Engineer: A tryptophan on a strand, flanked by helices and a loop, marks this site on a bacterial DUF5615 domain-containing protein.

The target is: MQFLLDSCISSFAVRDLRSANYNALWIPEGGEDPGDEVIMRRALDENLILVTADKDFGELIFIYNKPHPAIIRLVDIPAKDQGKILLRLIEKHKDILEKKVIITVDRYRVRIRINE

The starting antibody Fv is: VH: EVQLQQSGPELVQPGASVKISCKTSGYTSTYYAIHWVKQSHGKSLEWIGGINTSTGKTSYKQSFKDKATLTVDKSSSTAYMELNSLTSEDSAVYYCATGGFQYWGQGTLVTVSA VL: DILLTQSPAILSVSPGERVSFSCRASQSVENILHWFQQRINGSPRLLIEYADLLQSGIPSRFSGSGSGTDFTLTINSVESEDIADYYCQQSGSFSTTFGSGTKLEIK

Folding the sequences together gives this model.
Amino acid sequence: MQFLLDSCISSFAVRDLRSANYNALWIPEGGEDPGDEVIMRRALDENLILVTADKDFGELIFIYNKPHPAIIRLVDIPAKDQGKILLRLIEKHKDILEKKVIITVDRYRVRIRINE
Amino acid sequence: EVQLQQSGPELVQPGASVKISCKTSGYTSTYYAIHWVKQSHGKSLEWIGGINTSTGKTSYKQSFKDKATLTVDKSSSTAYMELNSLTSEDSAVYYCATGGFQYWGQGTLVTVSA
Amino acid sequence: DILLTQSPAILSVSPGERVSFSCRASQSVENILHWFQQRINGSPRLLIEYADLLQSGIPSRFSGSGSGTDFTLTINSVESEDIADYYCQQSGSFSTTFGSGTKLEIK
């Protein structure tokens, strides 16, 4: 199980995931942000779970008219809390993250959509 | 195992140009960044710039924007750095690195002498 | 550009001693501070990522600490193979910078 964290996810989340022995790739480590379409294609090609805070991510799915990776969206989560929330989410929902799922997390709830 | 193999040492005259290669093997991703780092004798490491091998986008330290040009040949998994208008201050070992500086080449010595 | 100041320039210690390397950033880099070892005639080797995350294959006698502007690399019992130069590095979204380095010598 490997993760791709986009540039809006904090470096604290990167550290927390790697400290817990998860394979986490962070877009800023690759230099200039290549844009959402390139990030989505990389996650698909390399079977990575995409982690983002981008509100417009739903539009990318419609635009591509193609399969999408498993996706975790963090909405309005403070930078230092992102890692903790991700670790709890992964532990609780490990089995469904192998599917084309979209999980959205905000301050109040976790929403899960399984796309066939 | 990821490996970065750099081209061999260069002895060049002032005012000339040199092009250093860095070949990546063993990396599973088709898109990654190659960073270039300068180390003058007895001095610290200095970041020159980086290139994303998938998109070809570059980023440079301001002081190197007119000195270095970074390119990539995707078909051979080889990144290049060209240094122009060489002076004795450009004499150094030059490294390439990838995986966020986790993997380093062996270094390429460039010596600029009249 | 973010300036990284390492101190001291030279550490001279006996085998088995505990040694600490200091790195100070001119402005906060949060936890985006990494440590490298470079032996004579060798390429740099990543020891620590994100202030305190020890890399695979690095001996457990190495550790890192700090956040913001003040960072420390520690070797809790120095061995002869640890003779090297040590560098800190920041690589945030602004730029990548290396510190001036600290040379470790064994008496």

Analyst: That is Trp26. Numbering runs sequentially along each chain; residues marked heavy or light are the antibody's, and the rest are the target's. All structures and binding outcomes here are computed, and none has been measured.

Engineer: Heavy p.Gln102Arg changes a CDR-H3 residue with no steady contact. Does it bind more tightly or more loosely than the starting design?

Analyst: More tightly, by prediction, so it becomes the best design so far. The arginine lies near the like-charged Arg18, which doesn't explain the gain.

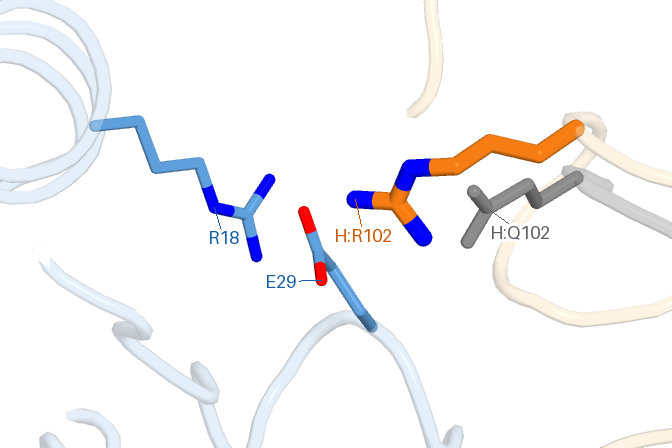
Heavy p.Gln102Arg beside Arg18 and Glu29, with the old side chain gray, the new one orange and target residues blue. These views use one predicted model apiece and draw its polar contacts as dashes; the text goes by what most predictions agree on, which may be fewer bonds.

Engineer: Take heavy p.Tyr31Ile + heavy p.Arg102Tyr + light p.Asn31Met. Heavy Tyr31 rests against Arg42, with a backbone hydrogen bond; heavy Arg102 neighbors Arg18; light Asn31 hydrogen-bonds to Ser11 and touches Phe12. Does binding rise?

Analyst: No, predicted binding falls sharply, and no reliable pose emerges. Methionine cannot reproduce asparagine's hydrogen bonding, which may contribute.

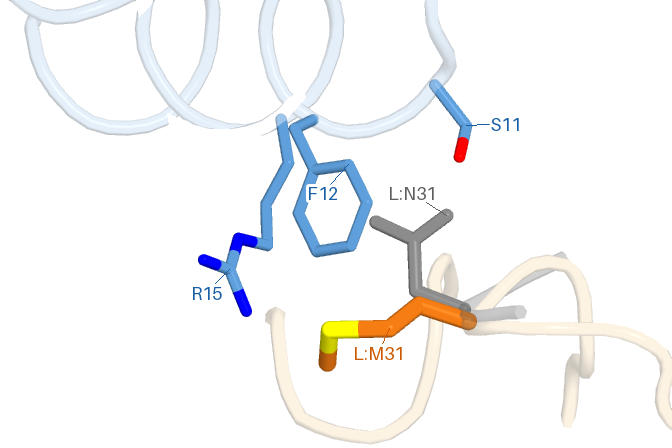
Light p.Asn31Met with Ser11, Phe12 and Arg15.

Engineer: In heavy p.Thr30Asn + heavy p.Tyr31His + heavy p.Lys57Gly, the tyrosine leaves Arg42, while the threonine only grazed Glu46, and the lysine Glu32 and Asp33. Is this a stronger binder?

Analyst: No, it is predicted to be far weaker. The pose shifts, and the replacements merely brush Glu46, Arg42 and Glu32. Losing both packing and a positive charge near acidic residues could be responsible.

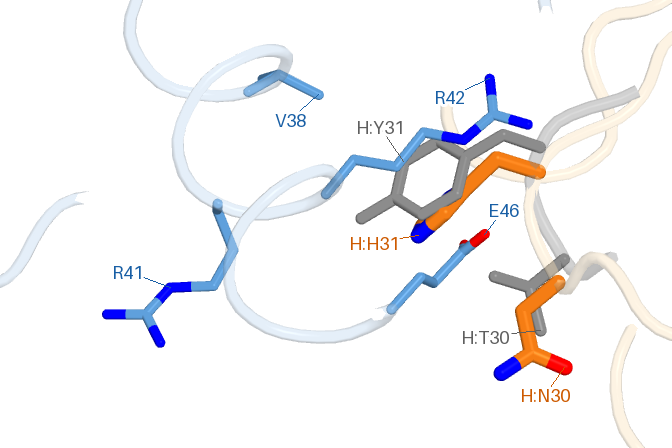
Heavy p.Thr30Asn + heavy p.Tyr31His near Arg42 and Glu46.

Engineer: Consider heavy p.Thr30Asn + light p.Tyr50Leu + light p.Leu53His. Heavy Thr30 grazes Glu46. In CDR-L2, light Tyr50 lies against Ser11, Val14, Arg15 and Trp26 and hydrogen-bonds to Glu29, while light Leu53 covers Arg18 and Ser19. What's the effect?

Analyst: Strongly negative in the prediction, with no dependable placement. Leucine lacks tyrosine's broad ring and hydroxyl, a plausible cost, though the mutations aren't separated.

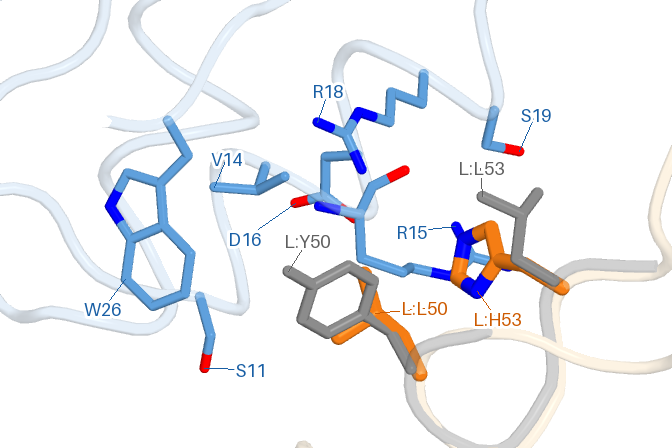
Light p.Tyr50Leu + light p.Leu53His, overlaid on the earlier pose, with Arg15, Arg18, Ser19 and Trp26.

Engineer: Heavy p.Tyr31Phe + light p.Leu53Gln + light p.Phe94Asn alters the contacts with Arg42, Arg18 and Ser19, plus a CDR-L3 residue without a steady partner. What does that do to the complex?

Analyst: It is predicted to weaken it greatly, leaving the pose uncertain. Phenylalanine keeps the ring, so polar glutamine replacing light Leu53 is perhaps the likelier cause.

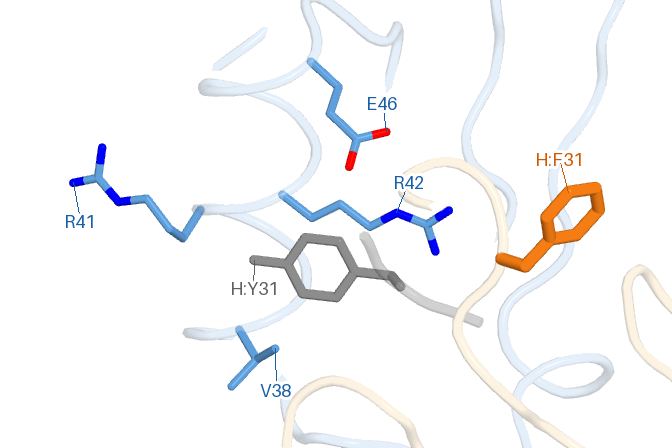
Heavy p.Tyr31Phe, overlaid on the earlier pose, near Arg42 and Glu46.

Engineer: Heavy p.Tyr31Arg + heavy p.Lys57His + light p.Phe94Trp replaces the ring against Arg42, the lysine skimming Glu32 and Asp33, and the unengaged phenylalanine. Does it retain, exceed or fall short of the best design so far?

Analyst: Its predicted binding falls far short, without a trustworthy pose. An arginine facing Arg42 might be repelled.

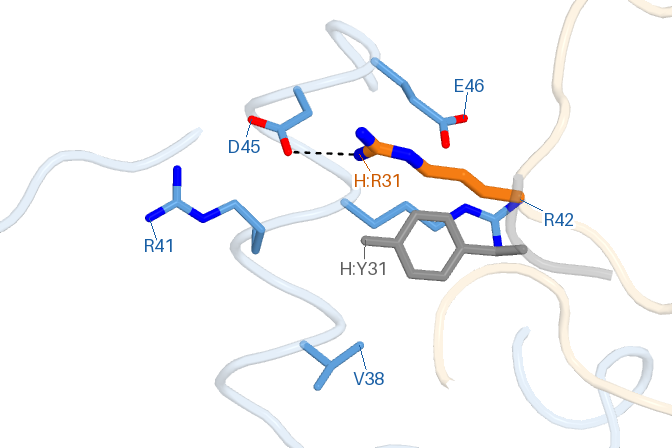
Heavy p.Tyr31Arg with Arg41, Arg42, Asp45 and Glu46.

Engineer: Light p.Leu53Ile alone changes the side chain over Arg18 and Ser19. Tighter or looser?

Analyst: Much looser, by prediction, and the antibody finds no convincing position. Isoleucine is similarly hydrophobic but branches nearer the backbone, so shape probably matters. Losing this leucine might also account for the histidine and glutamine mutants.

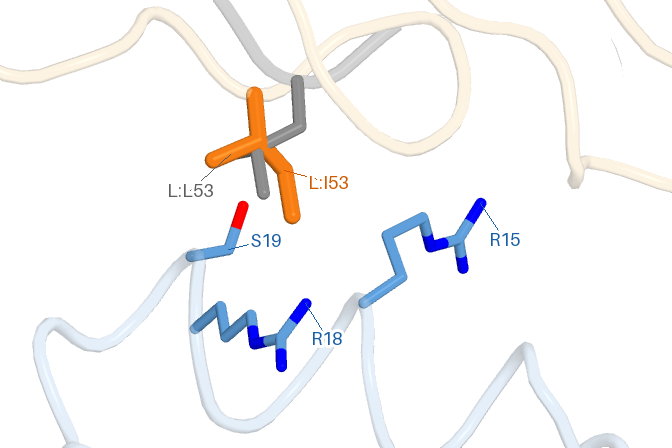
Light p.Leu53Ile with Arg15, Arg18 and Ser19.

Engineer: Now heavy p.Ser29Arg + heavy p.Arg102Tyr + light p.Phe94Tyr. The serine hydrogen-bonds to Arg42, heavy Arg102 sits near Arg18, and the phenylalanine has no steady partner. Does binding rise?

Analyst: No, computed binding falls. Heavy Arg29 forms a salt bridge with Glu46, hydrogen-bonds to Gln2 and Asn23, and touches Leu25. Light Tyr94 meets Glu32, while heavy Tyr102 engages nothing steadily. Giving up heavy Arg102 may outweigh those additions.

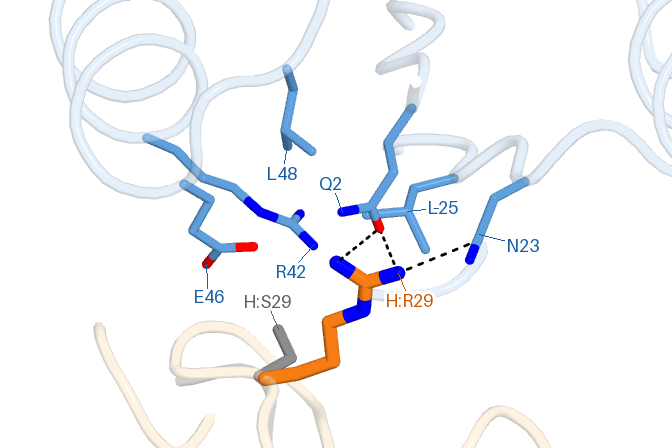
Heavy p.Ser29Arg with Gln2, Asn23, Leu25, Arg42 and Glu46.

Engineer: Heavy p.Ser29Asp + light p.Ile32Leu + light p.Phe94Ile changes the same serine and phenylalanine, plus an isoleucine against Ser11. Is it stronger?

Analyst: No, it is modelled as weaker. Light Leu32 touches Ser11 and Trp26, and light Ile94 stays unengaged. Heavy Asp29 pairs with Arg42 but also approaches Glu46, so repulsion may offset the salt bridge.

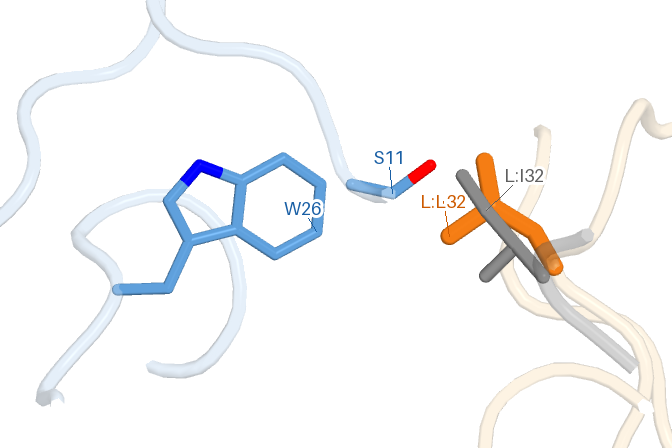
Light p.Ile32Leu with Ser11 and Trp26.

Engineer: Heavy p.Tyr31Trp + light p.Ile32Leu + light p.Glu49Thr replaces contacts with Arg42 and Ser11, and a framework glutamate that pairs with Arg18 near Glu29. The effect?

Analyst: Negative, as predicted. Heavy Trp31 spans Gly30, Pro34 and Arg42, and light Leu32 reaches Trp26. However, light Thr49 has no steady partner, and heavy Ala33 leaves Gly30. The lost salt bridge is one plausible cost.

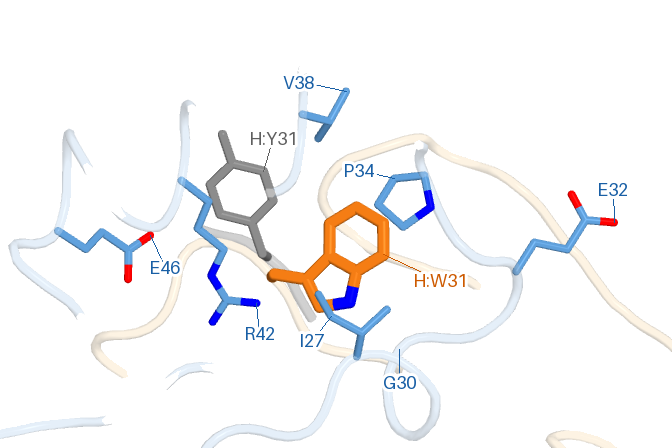
Heavy p.Tyr31Trp with Gly30, Pro34 and Arg42.

Engineer: Take heavy p.Asn52Tyr + heavy p.Gly100Ala + light p.Ile32Arg. The asparagine hydrogen-bonds to Gly30's backbone, the glycine has no steady contact, and the isoleucine touches Ser11. What happens to the complex?

Analyst: It is predicted to strengthen, making this the best design so far. Heavy Tyr52 lies on Gly30 and Pro34, heavy Ala100 meets Glu29, and light Arg32 covers Ser11 and Trp26. Heavy Tyr31 also gains a hydrogen bond to Asp45. Glycine leaves backbone exposed, which may suit a flat ring, but no mutation earns the credit alone.

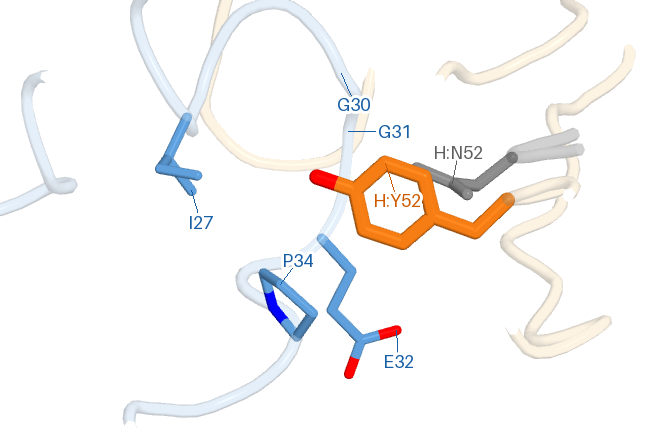
Heavy p.Asn52Tyr with Gly30, Gly31, Glu32 and Pro34.

Engineer: In heavy p.Ser29His + light p.Glu30Tyr + light p.Glu49Gln, the old residues respectively hydrogen-bond to Glu46, touch Phe12 and pair with Arg18. Is binding retained, exceeded or reduced?

Analyst: Greatly reduced in the prediction, with no settled pose. Like threonine earlier, glutamine removes the charge facing Arg18, which may contribute.

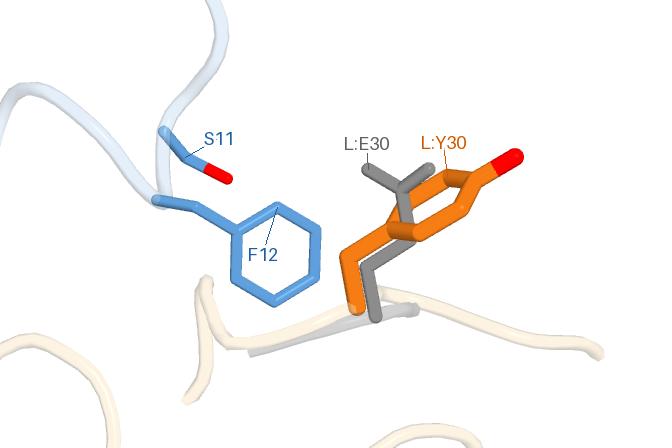
Light p.Glu30Tyr, overlaid on the earlier pose, with Ser11 and Phe12.

Engineer: Heavy p.Thr53Pro + heavy p.Thr55Ser + light p.Gly92Leu changes residues that all lack steady contacts. Tighter or looser?

Analyst: Tighter, by prediction, so this becomes the best design so far. Heavy Ser55 hydrogen-bonds to Glu32, while the proline and leucine remain unengaged. Heavy Tyr32 now lies against Glu29 and Gly30, and heavy Ala33 bonds backbone to backbone with Gly30. Hydrogen bonds to Arg42, Asp45 and Glu46 disappear. Proline may stiffen CDR-H2, helping the heavy chain settle on the target's loop.

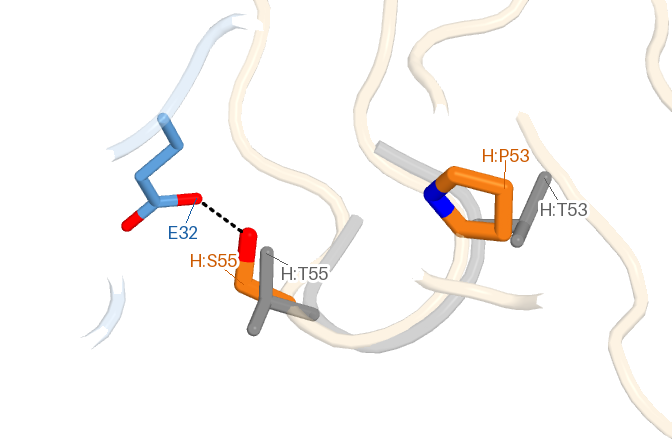
Heavy p.Thr53Pro + heavy p.Thr55Ser beside Glu32, with the old binder overlaid on the new pose.

Engineer: Light p.Asp52Gly replaces Arg15's salt-bridge partner. Does binding rise?

Analyst: No, predicted binding stays about flat, and the aspartate is kept. Glycine hardly reaches Arg15, but light Tyr50 gains a backbone hydrogen bond to it, perhaps compensating.

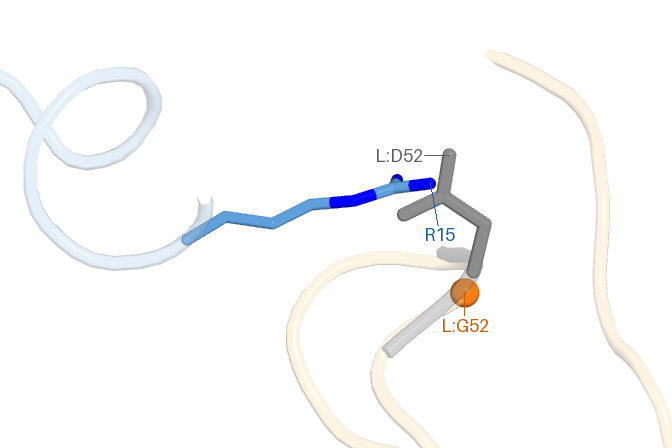
Light p.Asp52Gly with Arg15.

Engineer: Consider heavy p.Tyr31Gly + heavy p.Tyr52Phe + heavy p.Gly99Ile. The first tyrosine rests on Arg42, the second now on Gly31 and Glu32, and the glycine has no steady contact. Is it stronger?

Analyst: No, it is predicted to bind about as well and isn't carried forward. Heavy Phe52 keeps the same contacts, heavy Gly31 just brushes Gly30, and heavy Ile99 stays unengaged. The ring against Arg42 and heavy Tyr52's hydroxyl both look dispensable in this design.

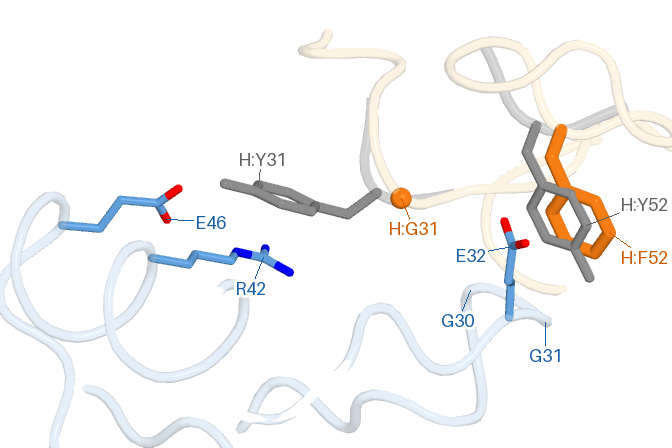
Heavy p.Tyr31Gly + heavy p.Tyr52Phe with Gly30, Gly31, Glu32 and Arg42.

Engineer: Which design is best overall?

Analyst: The one carrying heavy p.Asn52Tyr + heavy p.Thr53Pro + heavy p.Thr55Ser + heavy p.Gly100Ala + heavy p.Gln102Arg + light p.Ile32Arg + light p.Gly92Leu. It is predicted to bind far better than the start, with a confidently modelled interface.

Its sequence is: VH: EVQLQQSGPELVQPGASVKISCKTSGYTSTYYAIHWVKQSHGKSLEWIGGIYPSSGKTSYKQSFKDKATLTVDKSSSTAYMELNSLTSEDSAVYYCATGAFRYWGQGTLVTVSA VL: DILLTQSPAILSVSPGERVSFSCRASQSVENRLHWFQQRINGSPRLLIEYADLLQSGIPSRFSGSGSGTDFTLTINSVESEDIADYYCQQSLSFSTTFGSGTKLEIK

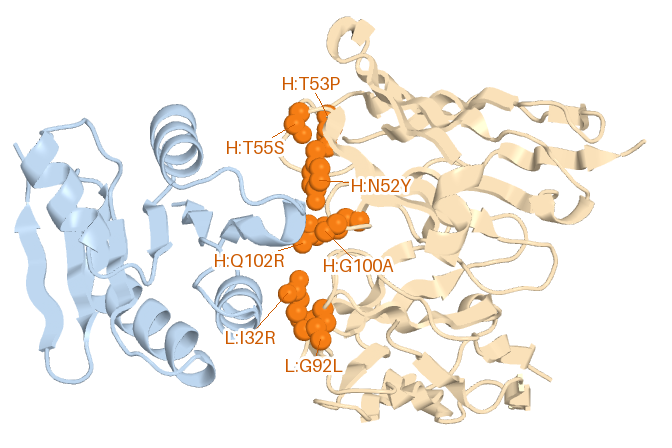
The final complex, with the target pale blue, the binder pale orange and changed side chains as orange spheres.

Engineer: What does this target want from a binder?

Analyst: On the light chain, the predictions favor keeping Leu53, where even isoleucine is costly. Less directly, they support light Tyr50 across the target's helix and Trp26, light Asn31 bonding to Ser11, light Arg32 against Trp26, and acidic light Glu49 opposite Arg18.

Along the target's Glu29 to Glu32 loop, they favor an aromatic ring at heavy 52, small heavy Ala100 and Ser55, and positive charge: heavy Arg102 ends up paired with Glu29, and heavy Lys57 with Glu32. They argue against reshaping light Leu53, neutralizing light Glu49, or adding charge at heavy 29 near Arg42 and Glu46, although the last two rest on combined mutations.